Engineer: The target is the co-chaperone DjlA N-terminal domain-containing protein from Psychromonas: MIKKLTAYLASILQVEAETAKPDSRLAIASLLCAVAYADHDTSDAERSAIKQSLMRLLKVDESEVKMVMQIAEQEMLESNSIFDFTSMLSELDQSARLDVIEMMWSIAYADDHLGEIEEAIIRRVAGLIYVSHSEFIRLKLKVLNVK

The starting minibinder is: MEYLSERSKELIKELLKEKKEAEANGEEFVPDEEKVREVQSDFINNTSPEYTRDEYQYAISQIIFELFKEDEEILDLAEIIYAILMNAVDEKNQ

Structure prediction before any mutation:
Amino acid sequence: MIKKLTAYLASILQVEAETAKPDSRLAIASLLCAVAYADHDTSDAERSAIKQSLMRLLKVDESEVKMVMQIAEQEMLESNSIFDFTSMLSELDQSARLDVIEMMWSIAYADDHLGEIEEAIIRRVAGLIYVSHSEFIRLKLKVLNVK
Amino acid sequence: MEYLSERSKELIKELLKEKKEAEANGEEFVPDEEKVREVQSDFINNTSPEYTRDEYQYAISQIIFELFKEDEEILDLAEIIYAILMNAVDEKNQ
Repeated sequence: MIKKLTAYLASILQVEAETAKPDSRLAIASLLCAVAYADHDTSDAERSAIKQSLMRLLKVDESEVKMVMQIAEQEMLESNSIFDFTSMLSELDQSARLDVIEMMWSIAYADDHLGEIEEAIIRRVAGLIYVSHSEFIRLKLKVLNVK
Repeated sequence: MEYLSERSKELIKELLKEKKEAEANGEEFVPDEEKVREVQSDFINNTSPEYTRDEYQYAISQIIFELFKEDEEILDLAEIIYAILMNAVDEKNQ
């Protein structure tokens, strides 16, 4: 059965929740929700940054993203569902993983608020999907149009 | 915010050159220990013992970002830079 969070996100994005090649935005939204609620160590400031990223990614207003965050919080607390992302991670090839990180940099740069908190969130996702430090930084440079 | 002196940045550029020379000769790159220790000491002196691990990692990312602006090949050394600077952080915390 499709997880409630994944189904809700897929509906917002108008994509299929289960596919051989998952939509990058669906993967990013799911990973951001996991970072927000997978561990009690995530701060309120980090959750606020995640909320802003989700609003930009999903192109939804604050009331809709609050609903996404509420669903994510309940589902993560009830199911310890970090393990549910294992199947999504196994379906991402290297190119898809780099696309995820590149898009996350693009979202973070869009509001000109590229600080430590935003970078730490992207770094945590990069670690979850095995993107190296060199690729993580290369994609930052690409998005910031340094080169 | 400067996490490394200009001297340390030049030492890293020298390490990159040495890495490329070793590879061109088919040799294993072994970073010069004196250069490594000098860069490590400088990094510790330009950061705070109160930094979290995320704050140290952010500082390293900024170092690599700034060096890349001058030479894109610095990314070839990125994993090594991360390792030597985090090693200094880990040793200080022992």

Analyst: All structures and outcomes here are computed predictions, not laboratory measurements.

Engineer: I'm thinking about Glu79Val for the binder. Is it worth it?

Analyst: Probably not; binding is predicted to fall sharply. Glu79, on binder helix 4, hydrogen-bonds to the backbone of target His133 and Ser134. Valine's side chain cannot make those bonds, which may be why the mutant has no reliable docking position. The starting design remains the template, the one each change is made on and compared with.

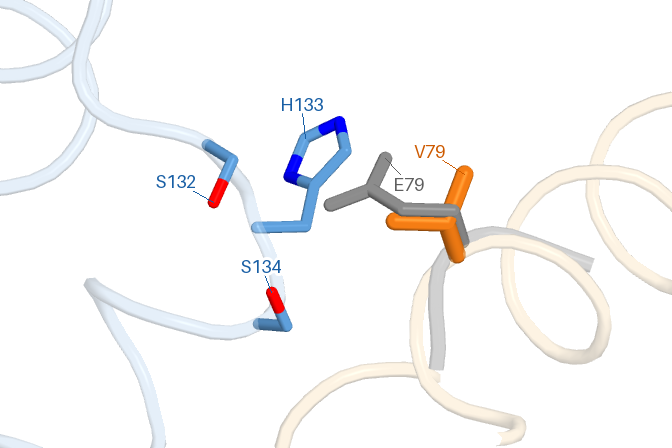
Glu79Val is overlaid on the template's pose near target Ser132, His133 and Ser134, with the old side chain gray, the new one orange and target residues blue. Throughout, dashed lines are the polar contacts of just the one model drawn; the description keeps to bonds found in a majority of the models.

Engineer: Does Tyr58Lys make the association less stable?

Analyst: Yes, much less stable in the prediction. Tyr58, on binder helix 3, lies against target Glu116 and Glu119. Lysine might seem a good partner for those acids, but the binder's placement becomes uncertain. The broad ring probably offers packing that a positive charge cannot replace.

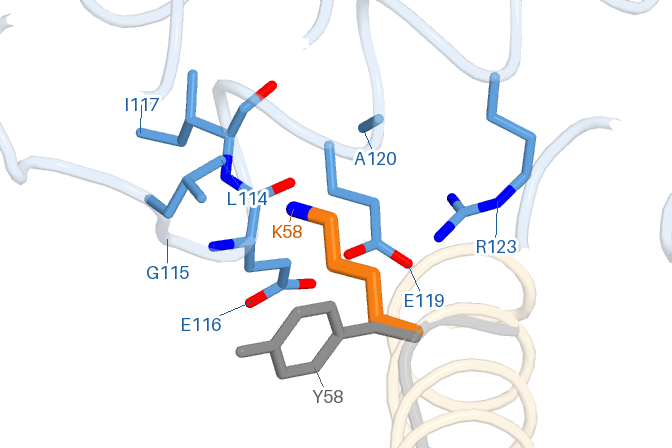
Tyr58Lys is overlaid on the template's pose near target Glu116, Glu119 and Arg123.

Engineer: If Asp54His went in, would the complex be more or less stable?

Analyst: Far less stable, as modelled. Asp54, on binder helix 3, forms salt bridges with target Arg123 and Arg124, despite lying close to target Glu46. Histidine gives no dependable bound arrangement, plausibly because the arginines lose their negative partner.

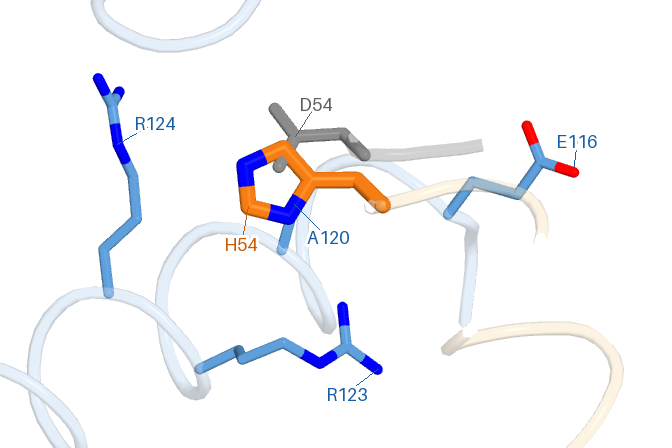
Asp54His is shown with target Glu116, Ala120, Arg123 and Arg124.

Engineer: Is Glu72Arg an upgrade or a downgrade?

Analyst: A large predicted downgrade. Glu72, on binder helix 4, has no consistent target contact in this template, yet with arginine the binder cannot be placed reliably. The charge reversal may matter, but the contacts don't explain the result.

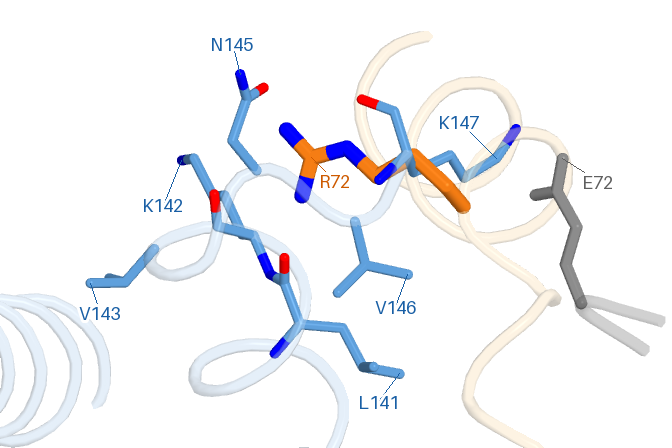
Glu72Arg is overlaid on the template's pose near target Leu141, Lys142 and Lys147.

Engineer: Should Leu75Glu be avoided?

Analyst: Yes, predicted binding drops steeply. Leu75, on binder helix 4, rests against target Ile137 and Arg138. Glutamate could in principle pair with the arginine, but no convincing complex emerges. Putting a charge against the nonpolar isoleucine probably costs too much.

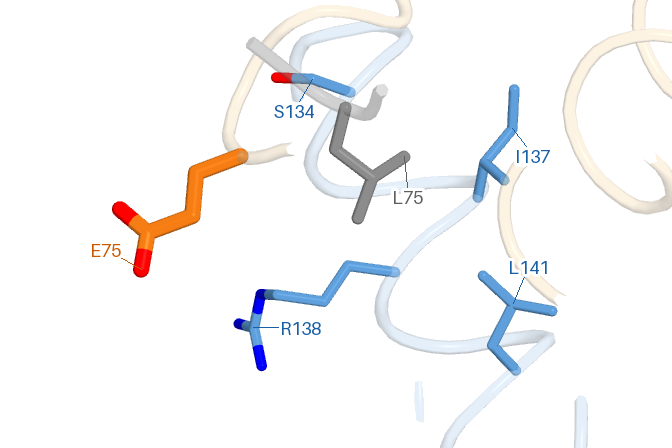
Leu75Glu is overlaid on the template's pose near target Ile137, Arg138 and Leu141.

Engineer: What's the effect of Glu79Asp on binding?

Analyst: Positive, by prediction. Binder Asp79 keeps the bonds to the backbone of target His133 and Ser134, adds a hydrogen bond to Ser134, and packs against that serine instead of the histidine. These residues begin a target helix, where exposed backbone NH groups suit a carboxylate, and the shorter acid seems to fit better. This mutant becomes the template.

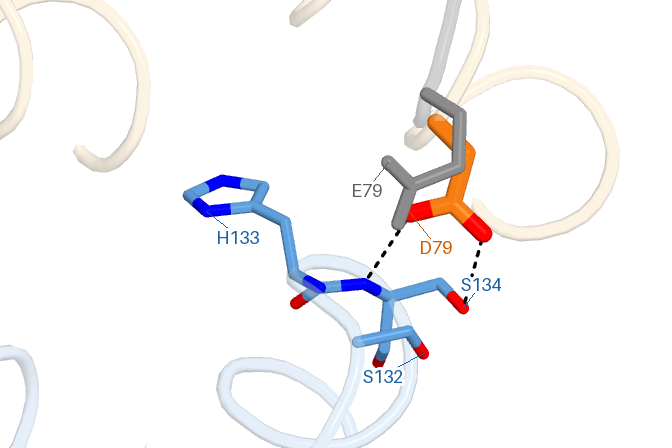
Glu79Asp is shown with target Ser132, His133 and Ser134.

Engineer: Is Asp54Gln worth making on that template?

Analyst: Probably not; a large loss of binding is expected. Binder Asp54 now has a salt bridge to target Arg124, and with glutamine the docking is uncertain. As with histidine, the ability to hydrogen-bond appears to be no substitute for the charge.

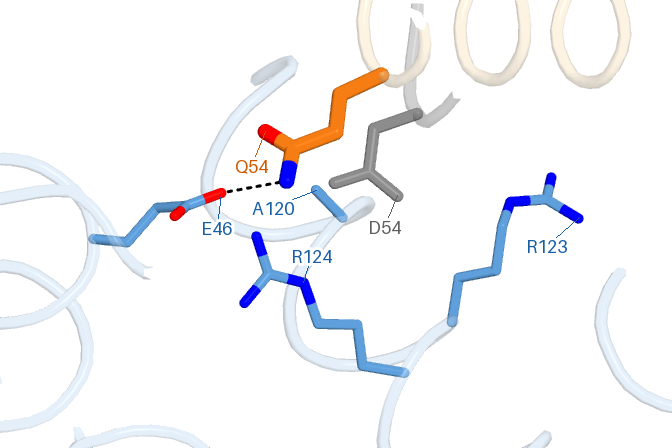
Asp54Gln is shown with target Glu46, Arg123 and Arg124.

Engineer: Does Tyr58Arg destabilize the association?

Analyst: Yes, the modelled association is far less stable. The binder gives up the ring lying on target Glu116 and Glu119, and no trustworthy arrangement takes its place. Together with lysine, this suggests that nearby acids are not reason enough to add a base.

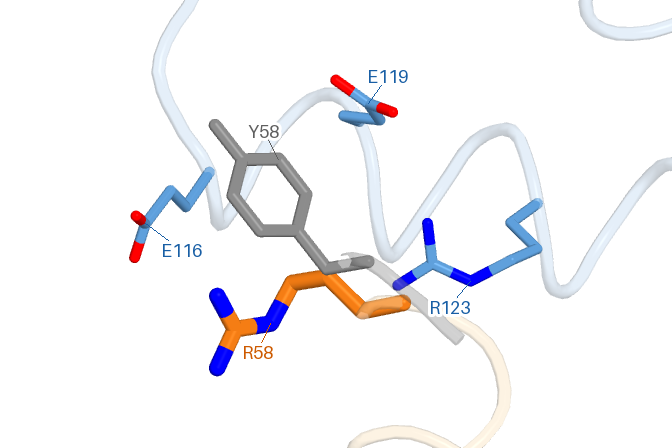
Tyr58Arg is shown with target Glu116, Glu119 and Arg123.

Engineer: With Asp79Gln, would the complex be more or less stable?

Analyst: Much less stable, the prediction says. Binder Asp79 bonds to target His133 and Ser134, whereas the mutant has no well-defined position. Glutamine is both longer and uncharged, and either could spoil the fit at the start of that helix.

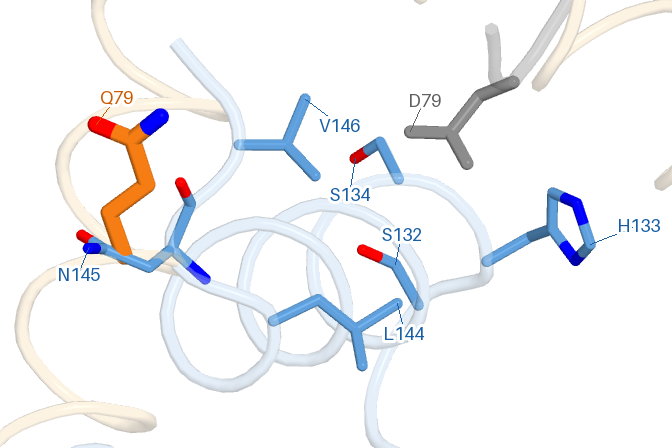
Asp79Gln is overlaid on the template's pose with target residues including Ser132, His133 and Ser134.

Engineer: For binding, is Tyr58Met an upgrade or a downgrade?

Analyst: A severe computed downgrade. Methionine replaces the ring against target Glu116 and Glu119 without adding charge, and the placement still becomes unreliable. That points to something in tyrosine itself, perhaps its flat shape or its hydroxyl. The binder keeps Tyr58.

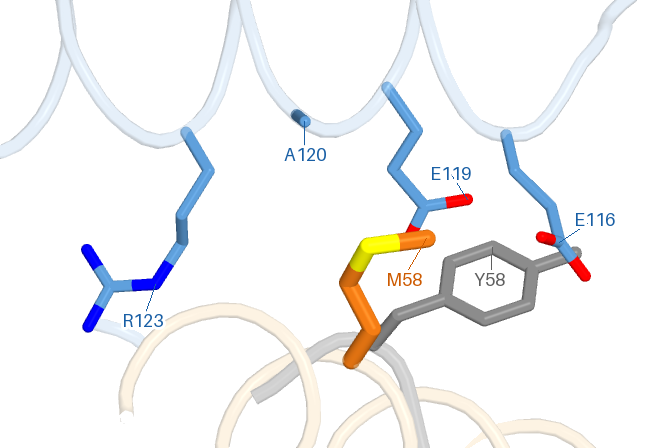
Tyr58Met is shown with target Glu116, Glu119, Ala120 and Arg123.

Engineer: Should I avoid Ile64Thr?

Analyst: No, it boosts predicted binding. In this template Ile64, on binder helix 3, only grazes target His133 and Ile137. Threonine sits against His133 and hydrogen-bonds to it, while binder Lys69 gains contact with target Val146. A small polar side chain seems to suit the histidine. This mutant is the new template.

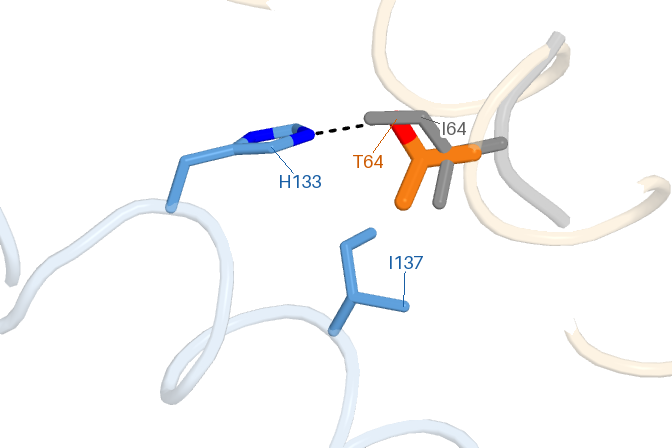
Ile64Thr is shown with target His133 and Ile137.

Engineer: What does going back with Asp79Glu do to binding?

Analyst: The predicted effect is negative, and strongly so. Glutamate keeps the hydrogen bonds to target His133 and Ser134, but other contacts change. Binder Thr64 loses its bond to target His133, and binder Phe65 and Lys69 leave target Lys140 and Val146. There are gains too, including a salt bridge from binder Asp54 to target Arg123. The longer acid may seat the binder less well, so Asp79 stays.

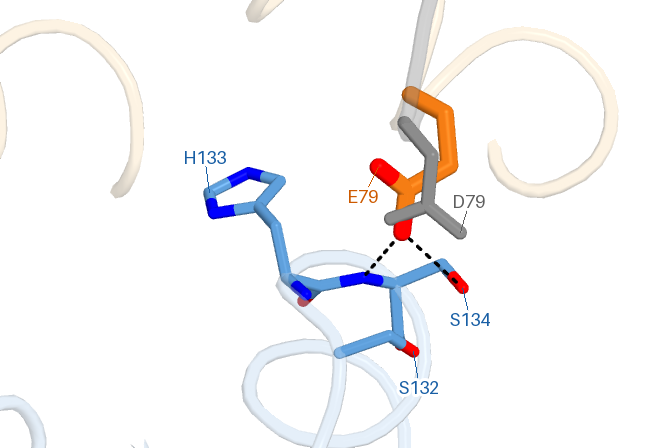
Asp79Glu is shown with target Ser132, His133 and Ser134.

Engineer: Would Ile60Gln be worthwhile?

Analyst: Probably not; binding is predicted to fall a long way. Ile60, on binder helix 3, just brushes target His133. Glutamine hydrogen-bonds to that histidine, but binder Thr64 loses its own bond to it, and binder Asp79 loses the bond to its backbone. The new bond may disturb a better arrangement, despite added contacts at binder Asp54 and Tyr58.

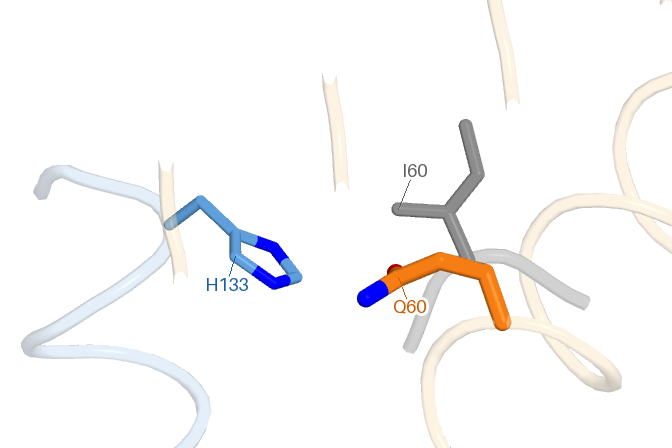
Ile60Gln is shown with target His133.

Engineer: Does Lys69Asn make the association less stable?

Analyst: No, computed stability is about the same. Lys69, on binder helix 3, touches target Val146, while asparagine has no lasting contact. The binder shifts: among other exchanges, its Thr64 loses the bond to target His133 and its Asp54 gains a salt bridge to target Arg123. Gains and losses may cancel, and neither the Val146 contact nor that hydrogen bond looks indispensable. The template keeps Lys69.

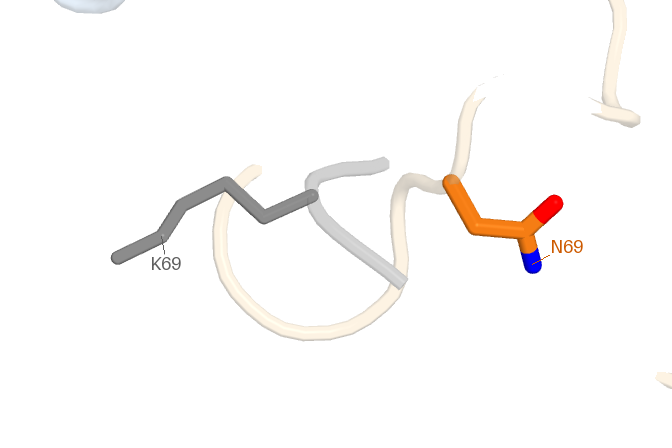
Lys69Asn is shown with the old binder overlaid on the new pose and no target residue close enough to draw.

Engineer: If Ile60Tyr went in, would the complex be more or less stable?

Analyst: Less stable, as predicted. Where isoleucine hardly reaches the target, tyrosine presses against its His133 and Ile137. Binder Leu75 also gains contact with target Leu141, but binder Thr64 loses its bond to His133 and binder Glu72 leaves target Lys147. Like glutamine, a longer side chain here may crowd the histidine.

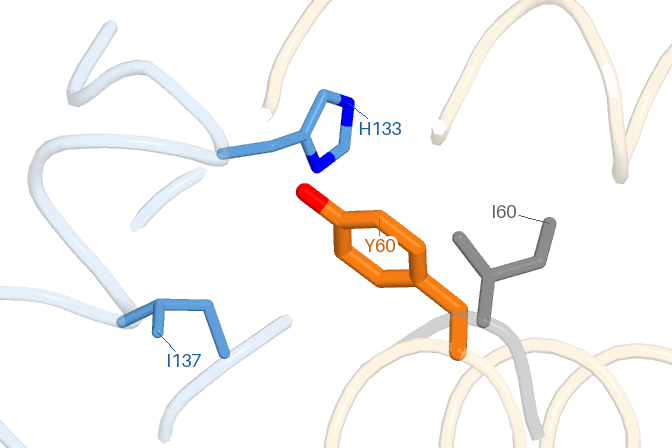
Ile60Tyr is shown with target His133 and Ile137.

Engineer: Is the Asp79Thr mutant an upgrade or a downgrade?

Analyst: A major downgrade in predicted binding. Without aspartate's bonds to target His133 and Ser134, the binder has no clear docking position. Threonine is short and polar but, like valine and glutamine, uncharged, which suggests this site needs the carboxylate.

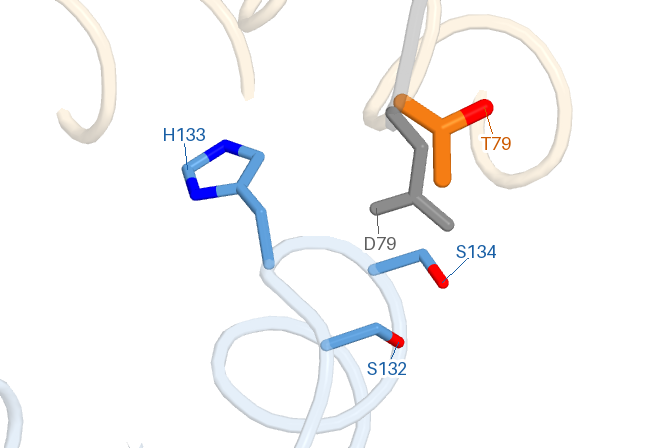
Asp79Thr is overlaid on the template's pose near target Ser132, His133 and Ser134.

Engineer: Should Phe68Ala be avoided?

Analyst: No, binding is expected to improve. Phe68, on binder helix 3, leans on target Leu141, which alanine only skims. Meanwhile binder Phe65 gains contact with target Ile137, so removing one ring may let its neighbour settle onto the nonpolar patch. This mutant becomes the template.

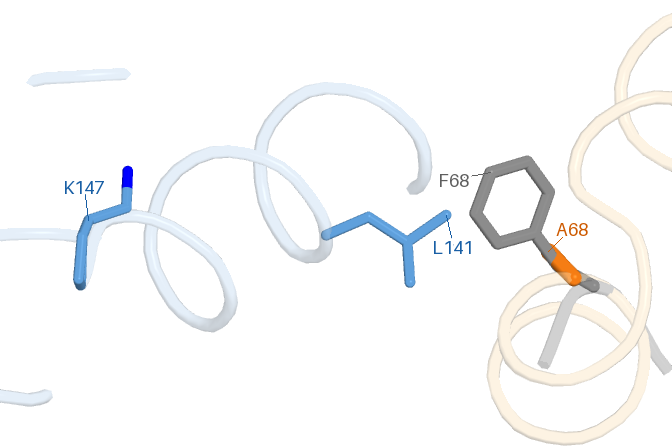
Phe68Ala is shown with target Leu141 and Lys147.

Engineer: What's the effect of Glu72Asp?

Analyst: Neutral, by prediction. Binder Glu72 now rests on target Leu141, and the shorter aspartate makes no regular contact, so that packing seems to matter little. Unlike arginine, aspartate keeps the negative charge, which may be why it is tolerated. Glu72 stays.

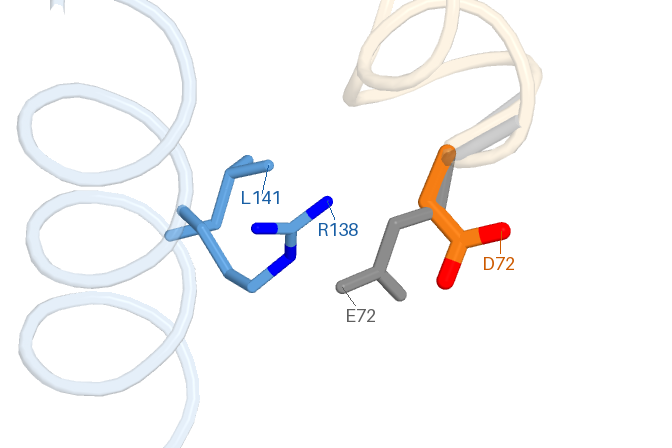
Glu72Asp is shown with target Arg138 and Leu141.

Engineer: Which design ranks best overall?

Analyst: The one carrying Ile64Thr, Phe68Ala and Glu79Asp, which is predicted to bind far better than the start and has a confidently modelled interface: MEYLSERSKELIKELLKEKKEAEANGEEFVPDEEKVREVQSDFINNTSPEYTRDEYQYAISQITFELAKEDEEILDLADIIYAILMNAVDEKNQ

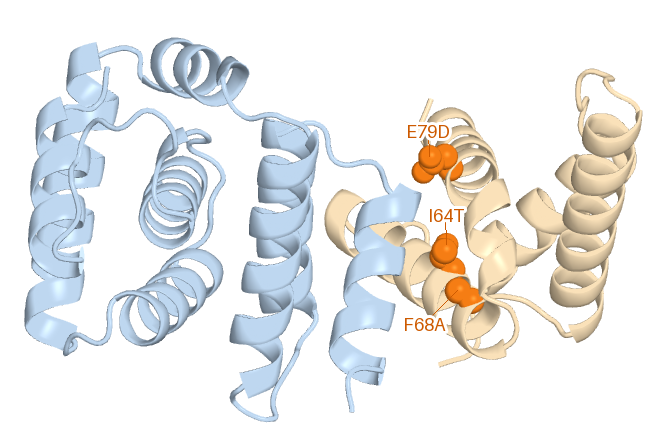
The whole final complex is shown with the target pale blue, the binder pale orange, and binder Thr64, Ala68 and Asp79 as orange spheres.

Engineer: What does this target want from a binder?

Analyst: The predictions favor two acidic anchors on the binder: Asp79 at the start of the target helix bearing His133 and Ser134, and Asp54 facing target Arg124. They also favor binder Tyr58 against target Glu116 and Glu119, and nonpolar Leu75 against target Ile137 and Arg138. Binder Phe65 covers target Ile137, Lys140, Leu141 and Leu144, though no mutant tests it. Around it, smaller binder side chains do better, with polar Thr64 beside target His133 and alanine at 68.

On the binder, the predictions argue against removing the charge at 54 or 79, lengthening the acid at 79, swapping Tyr58 for a flexible chain, and putting glutamate at 75 or arginine at 72. They also disfavor longer side chains at 60, even ones that add contacts with the target.